An arginine on a helix of the target, an HD domain-containing protein, is the most distinctive residue of the site considered here. In the starting nanobody complex, its charged tip pairs with a binder glutamate, while aromatic rings and loop backbone gather around it.

The target sequence is: MCDNELIDEATGYITDLFRGNSDGHDLEHTLRVYRCAMAIASEEECDMEVVALASLLHDADDKKLFDTAENKNARFFLSSRVPDKCERIIEVINCVSYRSNKDSIPSTIEGKIVQDADRLDAIGAIGIARTFMYGGSHGRSIEDTREHFEEKLLLLKDKMNTAAAKKIASSRHEYLLSFLKELEVELS

The starting nanobody is: QVQLQESGGGLVQAGGSLKLSCTASGLKIMGYEMGWFRQIARKKREFVASIFGGSIFINYLDSVKGRFIISRDDAKNTLYLQMNSLKPEDTAVYYCAARKPLFPTTKPEDYDYWGQGTQVTVSS

Here is the predicted structure of the unmutated complex.
């Protein structure tokens, strides 16, 4: 009943934010992360509102798209609407979006959930598609892309924090291995 | 143990309205994609509506769009389907269902938990 309005507002906000600054891939990623984070959260004792808003806003201040400081875009949405949770949500966003912390474990369960959801979007069928789309746009060969899978993406299964994410990652990892095996055959 | 329990079905004349409810226990509906399906005797279950999060993830069968309104009350852990402008073609057993919201779908086989169903009969 009342929770739908806040989620509607957050979704509308990030839609408007990305419309002028991206070709749609960032919104689609954000919505997949949100769906995945909420699926994981349903099996945890956590604040689901924090998980929902952090996942929806996690790229609101992405340096590739925006020239903002101190999570200004995320704070603009949060400070008037959920002032009592604003700093908790910003902390989760920073745990997920901070490149130098990619090997660190978030201190909160909500941070663990959103980090897991973000990493899961890099593996499985969608991860394969995203990786080759990126590689093609950056002059990366099929072989260099295979090396990227082995160097980075095949390791993500073992970096999951939550039980639900480990289960999803295991399934997506097996799919990725199957794909790489077939690709090796076809390239030989 | 997850249970979904529908209520609010019954007999109504064409053009009338009914509101279905589905109360969940053993799961928090806020973290699930919740759906309504219907089954006309001896036919496959047909997707009617689903809801997850905000309005971008509300979906309707084309033939009910504009007449039916799906909603939920997370505090009461209850899913609703407001059915307006009912037609004899809407006569069916209506089922509440729940799934983890990992990907969008309208297929009944992708739903993990099901209610017992409630009969809706629309007389002409």
């Amino acid at each position: 009943m009342c929770d739908n309005e806040l989620i509607d507002e957050a979704t509308g906000y990030i839609t408007d934010l990305f419309r002028g600054n991206s070709d749609g891939h960032d919104l689609e990623h954000t919505l997949r992360v949100y769906r995945c984070a909420m699926a994981i959260a349903s099996e945890e004792e956590c604040d689901m509102e924090v998980v929902a808003l952090a996942s929806l806003l996690h790229d609101a201040d992405d340096k590739k798209l925006f020239d903002t400081a101190e999570n200004k875009n995320a704070r603009f949405f949060l400070s008037s609407r959920v002032p009592d949770k604003c700093e908790r949500i910003i902390e989760v966003i920073n745990c997920v979006s901070y490149r130098s912390n990619k090997d660190s474990i978030p201190s909160t369960i909500e941070g663990k959930i959103v980090q897991d959801a973000d990493r899961l979007d890099a593996i499985g069928a969608i991860g394969i598609a995203r990786t080759f789309m990126y590689g093609g746009s950056h002059g990366r060969s099929i072989e260099d892309t295979r090396e990227h899978f082995e160097e980075k993406l095949l390791l993500l299964k073992d970096k999951m924090n939550t039980a639900a994410a480990k289960k999803i990652a295991s399934s997506r990892h097996e799919y990725l291995l199957s794909f790489l095996k077939e690709l090796e055959v076809e390239l030989s | 143990q997850v249970q979904l329990q529908e209520s609010g079905g019954g007999l109504v004349q064409a053009g009338g309205s009914l509101k279905l409810s589905c109360t969940a226990s053993g799961l928090k509906i806020m973290g699930y994609e919740m759906g309504w399906f219907r089954q006309i005797a001896r036919k496959k279950r047909e997707f009617v509506a689903s809801i997850f999060g905000g309005s971008i993830f509300i979906n309707y069968l084309d033939s009910v769009k504009g007449r039916f309104i799906i909603s939920r009350d997370d505090a009461k852990n209850t899913l609703y389907l407001q059915m307006n402008s009912l037609k004899p073609e809407d006569t069916a057993v209506y089922y509440c269902a729940a799934r983890k919201p990992l990907f969008p779908t309208t297929k009944p086989e992708d739903y993990d938990y099901w209610g017992q169903g409630t009969q809706v009969t629309v007389s002409s």

All structures and binding effects are evaluated computationally, and none is measured. Residues are numbered sequentially along each chain, without an antibody numbering scheme.

The central arginine is target Arg35, and its salt-bridge partner is binder Glu33 in CDR1. That loop also rests on target Met38, Ser42 and Met48. CDR2 extends across target Asp8, Thr11, Leu31 and Tyr34, while CDR3 meets target Cys36, Ala39, Glu43 and Ile168. Each trial modifies the running best, which is initially this design.

Trial 1 makes the substitution Ser55Asp in CDR2, and as far as binding the target goes, it is predicted to be strongly detrimental. Binder Ser55 hydrogen-bonds to target Asp8 through its backbone and its hydroxyl. The variant cannot be placed reliably on the target, so its contacts are unknown. A likely cause is that aspartate replaces a hydrogen-bond donor with a negative charge right beside another carboxylate.

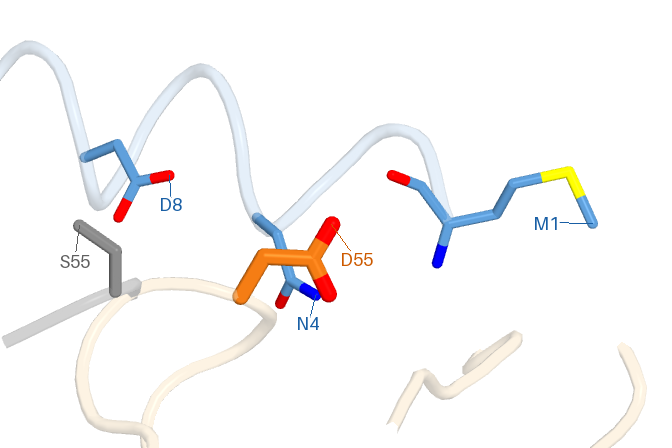
Ser55Asp is laid onto the earlier pose, with the old side chain in gray, the new one in orange, and target Met1, Asn4 and Asp8 in blue. In every panel, a dashed line is a polar contact in that particular model; the description keeps to bonds found in a majority of the models.

Following Leu102Asn and Pro104Arg in trial 2, the binder is predicted to bind much more weakly. In CDR3, Leu102 lies against target Cys36, Ala39 and Ile168, and Pro104 grazes target Arg35. No dependable complex emerges after the change. Asparagine may suit that nonpolar patch poorly, and the new arginine may repel Arg35, but the trial cannot separate these effects.

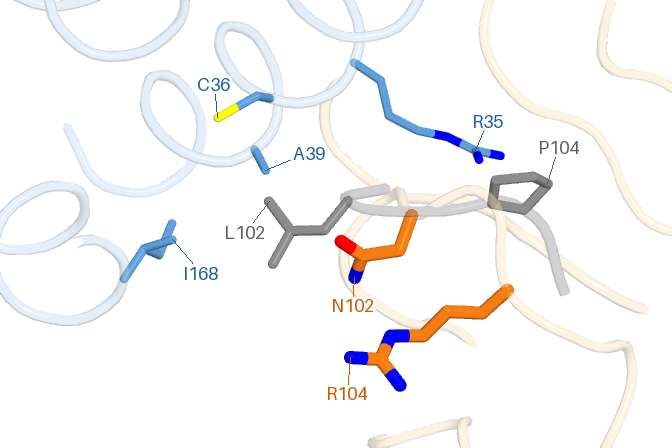
Leu102Asn and Pro104Arg are shown with target Arg35, Cys36, Ala39 and Ile168.

In trial 3, Ser55Arg with Ile58Thr, when compared with the running best, produces tighter predicted binding. Binder Arg55 keeps the backbone hydrogen bond to target Asp8 and forms a salt bridge in place of the hydroxyl's bond. Position 58 has no lasting target contact as either residue, and binder Phe57 loses its packing against target Arg35. Charge pairing is a plausible source of the gain, although an indirect effect of Thr58 cannot be excluded. Both substitutions are carried forward.

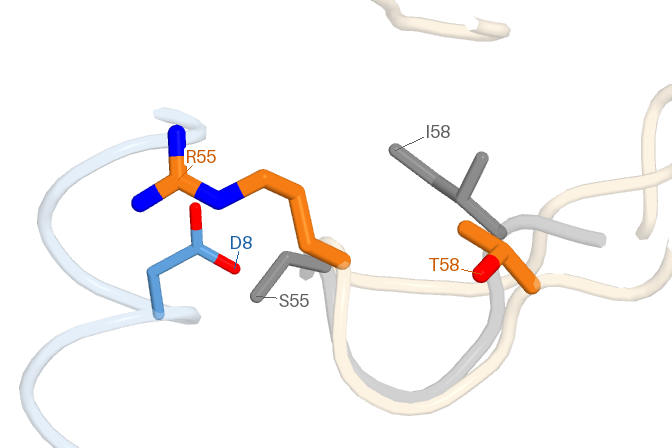
Ser55Arg and Ile58Thr are shown with target Asp8.

When Lys28Thr and Arg55Ser are modeled in trial 4, the complex is greatly destabilized. Binder Lys28 in CDR1 only brushes target Met48, whereas Arg55 supplies the salt bridge to target Asp8. Serine cannot keep that bridge, and the variant has no clear binding position. Because the starting design docks with Ser55, the lost charge is probably only part of the explanation.

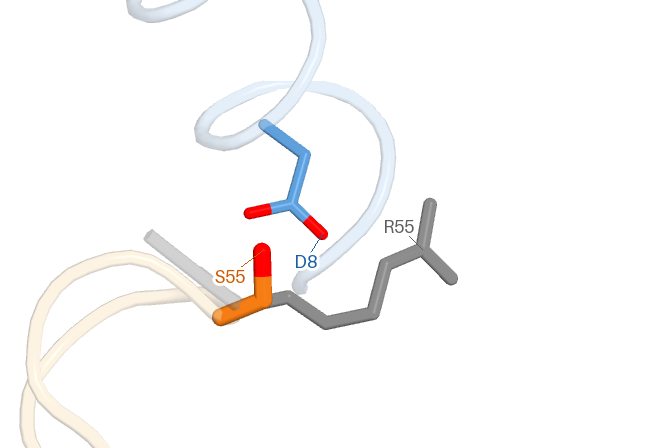
Arg55Ser is shown beside target Asp8.

Trial 5 tests Ile56Arg, and predicted binding goes up. Binder Ile56 simply rests against target Thr11. Arginine retains that contact, lies along target Asp8, and adds hydrogen bonds from its own backbone to Asp8 and from its side chain to the Asp8 backbone. Elsewhere, binder Met30 gains contact with target Glu49. Arginine seems to suit this spot because its long stem preserves packing while its tip reaches a polar partner. This variant becomes the running best.

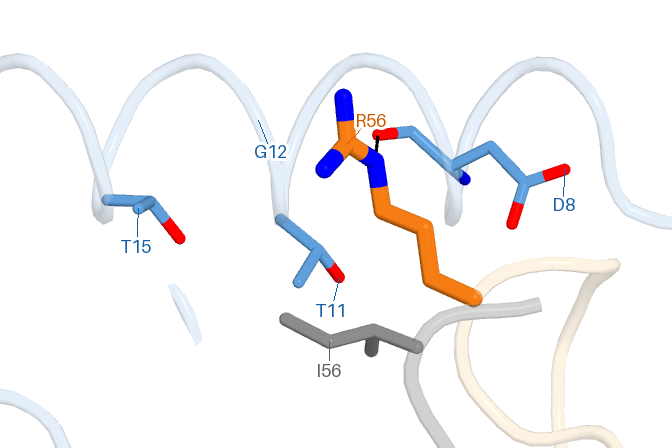
Ile56Arg is shown with target Asp8, Thr11, Gly12 and Thr15.

When trial 6 introduces Lys100Glu and Phe103Arg into the running best, predicted binding declines steeply. Binder Lys100 lies against target Glu43 and forms a salt bridge with it, while Phe103 makes only slight contact with target Arg35. The variant yields no trustworthy structure of the complex. Each substitution would bring like charges together, so either or both could be responsible.

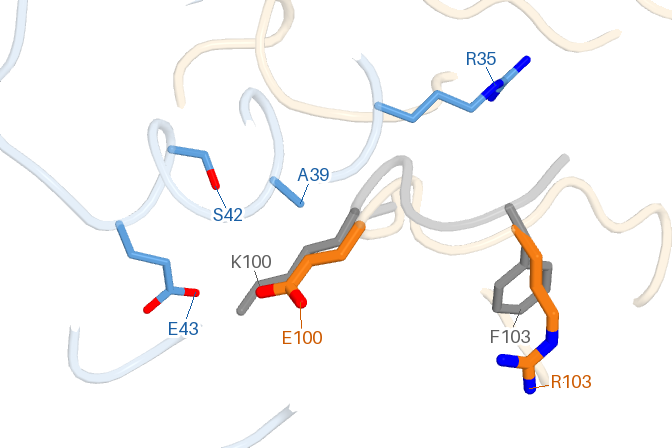
Lys100Glu and Phe103Arg are shown with target Arg35, Ala39, Ser42 and Glu43.

Trial 7 pairs Phe52Val with Arg55Ser, a combination predicted to be highly detrimental to binding. The ring of binder Phe52 spans target Tyr34, Arg35 and Met38, but the shorter valine scarcely reaches Tyr34 and Arg35. Binder Arg55, which by now forms salt bridges with target Asp3 and Asp8, gives way to a serine that only hydrogen-bonds to Asp8. Binder Pro101 also shifts its packing from target Met38 to Arg35. The loss may therefore reflect both poorer packing and weaker charge attraction.

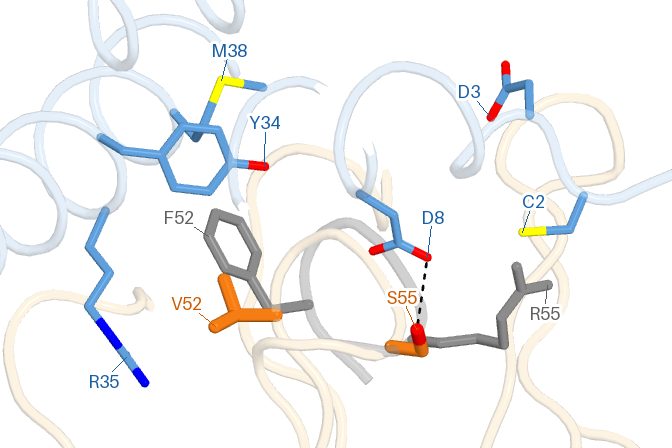
Phe52Val and Arg55Ser are shown with target Asp3, Asp8, Tyr34, Arg35 and Met38.

Following Phe52Ile alone in trial 8, the nanobody is expected to bind far more weakly. The ring that covers target Tyr34, Arg35 and Met38 is gone, and the variant finds no settled placement. Since isoleucine is also hydrophobic, nonpolar character is apparently insufficient. As with valine, a side chain branched near the backbone probably cannot reproduce the reach and flat face of phenylalanine.

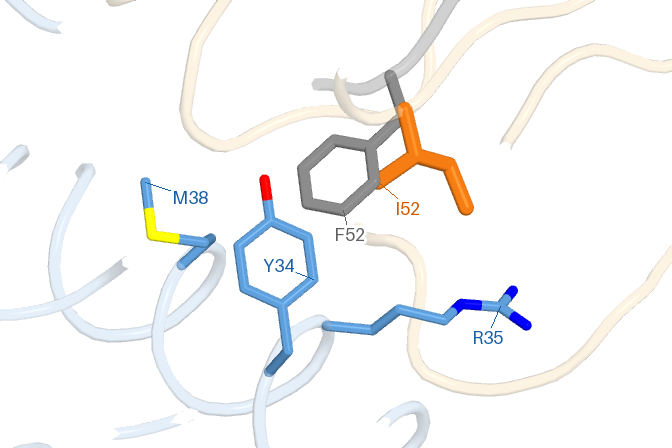
Phe52Ile is shown with target Tyr34, Arg35 and Met38.

In trial 9, Gly54Asn produces much looser predicted binding than the running best. Binder Gly54 sits in CDR2, in glancing contact with target Asn4, Ile7 and Asp8. Such light contacts do not explain the loss, and the variant's position is too uncertain to interpret. Glycine may permit a close approach or a backbone turn that larger residues disfavor.

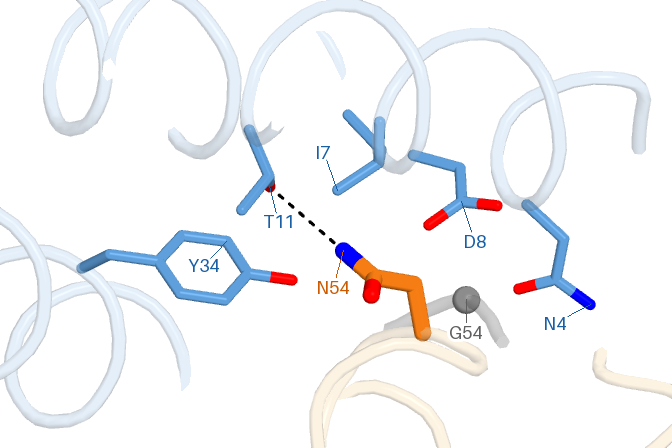
Gly54Asn is shown with target Asn4, Ile7, Asp8, Thr11 and Tyr34.

When Gly54Gln and Phe103Leu are modeled in trial 10, the complex is severely destabilized. Binder Gly54 skims target Asn4, Ile7 and Asp8, and Phe103 hardly meets target Arg35, yet replacing them leaves no credible docking arrangement. The result fits a need for glycine at position 54, although Leu103 may also contribute.

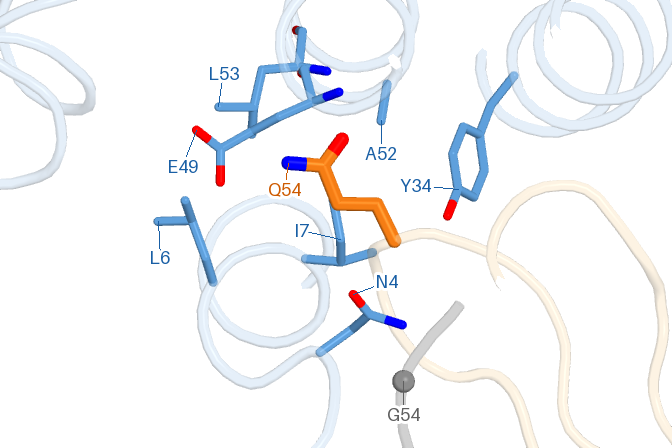
Gly54Gln is laid onto the earlier pose near target Asn4, Leu6, Ile7, Tyr34, Glu49, Ala52 and Leu53.

Trial 11 tests Pro104Thr, and predicted binding stays about where it was. In the running best, binder Pro104 rests on target Arg35, which threonine touches only lightly. Meanwhile, binder Arg99 no longer sits close to the like charge of Arg35. Reduced packing and reduced repulsion may cancel, or neither may matter much. The running best keeps its proline.

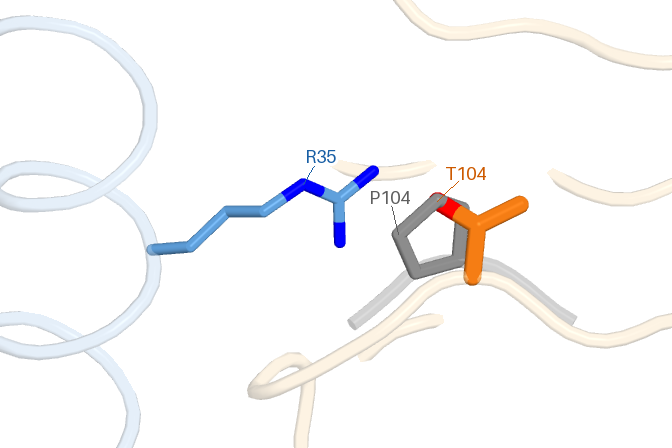
Pro104Thr is shown beside target Arg35.

When trial 12 introduces Arg56Ile and Pro101Leu, predicted binding declines sharply. The first substitution removes the binder arginine that engages target Asp8 and Thr11. The second replaces a CDR3 proline that fits against target Met38 and Ala39 and hydrogen-bonds through its backbone to Arg35. No reliable complex results. Earlier designs dock with Ile56, which suggests that losing the compact, rigid proline adds to the harm, though it is not tested alone.

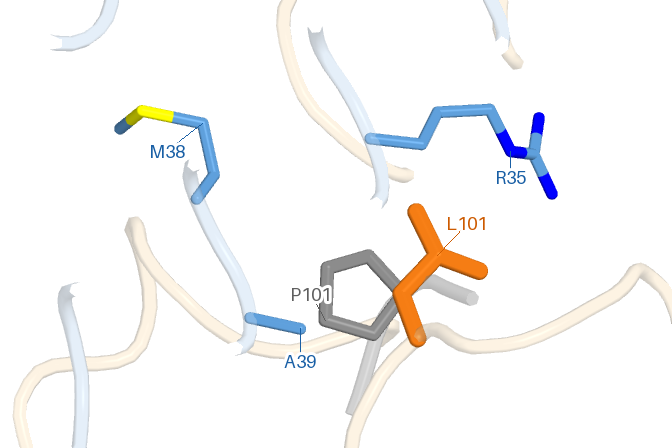
Pro101Leu is shown with target Arg35, Met38 and Ala39.

Trial 13 combines Met30Pro with Gly54Tyr, and as far as predicted binding goes, the pair is very detrimental. Binder Met30 stretches across target Met38, Met48 and Glu49, while Gly54 lies lightly against target Asn4, Ile7 and Asp8. The new contacts cannot be established with confidence. Proline could shorten the reach of CDR1 or distort it, and tyrosine could crowd the space beside CDR2.

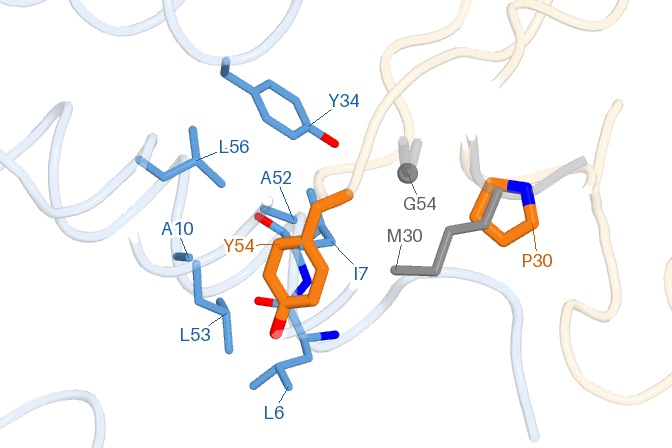
Met30Pro and Gly54Tyr are laid onto the earlier pose, with target Leu6, Ile7, Ala10, Tyr34, Ala52, Leu53 and Leu56.

Following Arg55Lys and Phe57Leu in trial 14, the binder is predicted to bind more strongly. Binder Lys55 keeps the backbone hydrogen bond to target Asp8 and lies against that residue, but the salt bridges to Asp3 and Asp8 disappear. Leu57 covers target Thr11, Leu31 and Tyr34, just as phenylalanine does. In the binder framework, Asp74 gains a backbone hydrogen bond to target Asn4. The local contacts do not readily explain the gain, though the slimmer side chains may let the nanobody settle more favorably. Both substitutions are carried forward.

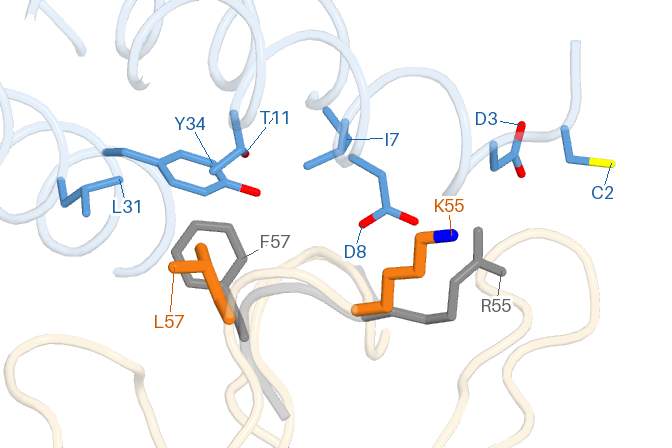
Arg55Lys and Phe57Leu are shown with target Asp3, Asp8, Thr11, Leu31 and Tyr34.

In trial 15, Lys100Arg with Pro101Asp produces far looser predicted binding than the running best. Binder Lys100 pairs with target Glu43, and Pro101 contacts target Arg35, Met38 and Ala39, whereas the variant has no well-defined place on the target. Arginine preserves the positive charge but changes its geometry. Aspartate would free the backbone and put a carboxylate against nonpolar residues, making it the likelier cause, although the trial does not isolate it.

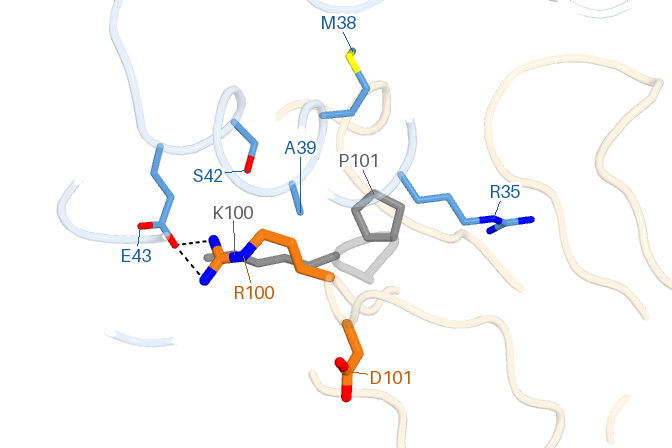
Lys100Arg and Pro101Asp are shown with target Arg35, Met38, Ala39, Ser42 and Glu43.

The best design overall comes from trial 14. It differs from the start by Ser55Lys, Ile56Arg, Phe57Leu and Ile58Thr, all in CDR2, and is predicted to bind far better, with a confidently modeled interface.

Its sequence is: QVQLQESGGGLVQAGGSLKLSCTASGLKIMGYEMGWFRQIARKKREFVASIFGGKRLTNYLDSVKGRFIISRDDAKNTLYLQMNSLKPEDTAVYYCAARKPLFPTTKPEDYDYWGQGTQVTVSS

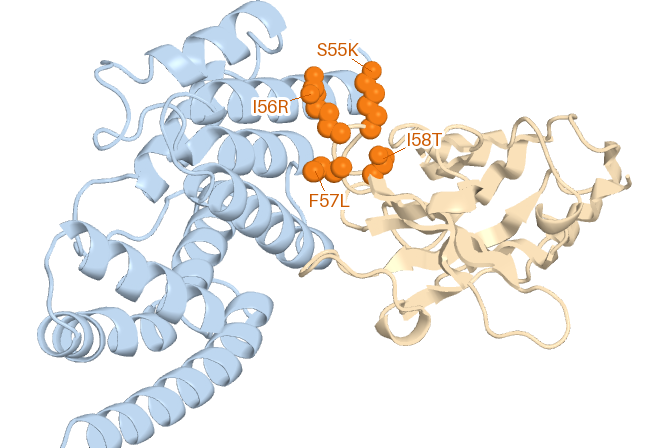
The whole final complex is shown with the target in pale blue, the binder in pale orange, and side chains that differ from the start as orange spheres.

For this target, the predictions favor long, positively charged side chains near target Asp8: lysine or arginine at binder position 55, and arginine at 56. A salt bridge from position 55 appears dispensable, while its backbone hydrogen bond persists through every improvement. Alongside them, the predictions favor glycine at 54, an aromatic ring at 52 over target Tyr34, Arg35 and Met38, and a hydrophobic residue such as leucine at 57. Binder Gly53 and framework residues Arg72, Asp74 and Ala75 extend this edge of the interface onto target Asp3 and Asn4.

Elsewhere, the favored design keeps binder Met30, Pro101 and Leu102 on largely nonpolar surface and Lys100 opposite target Glu43, although the evidence for these comes from paired substitutions. Binder Glu33, never varied, still pairs with target Arg35, and position 104 tolerates threonine. The changes to avoid, by these predictions, are an acid at 55, a branched aliphatic residue at 52 and a larger residue at 54, along with, less certainly, polar groups at 101 or 102 and new like charges facing target Arg35 or Glu43.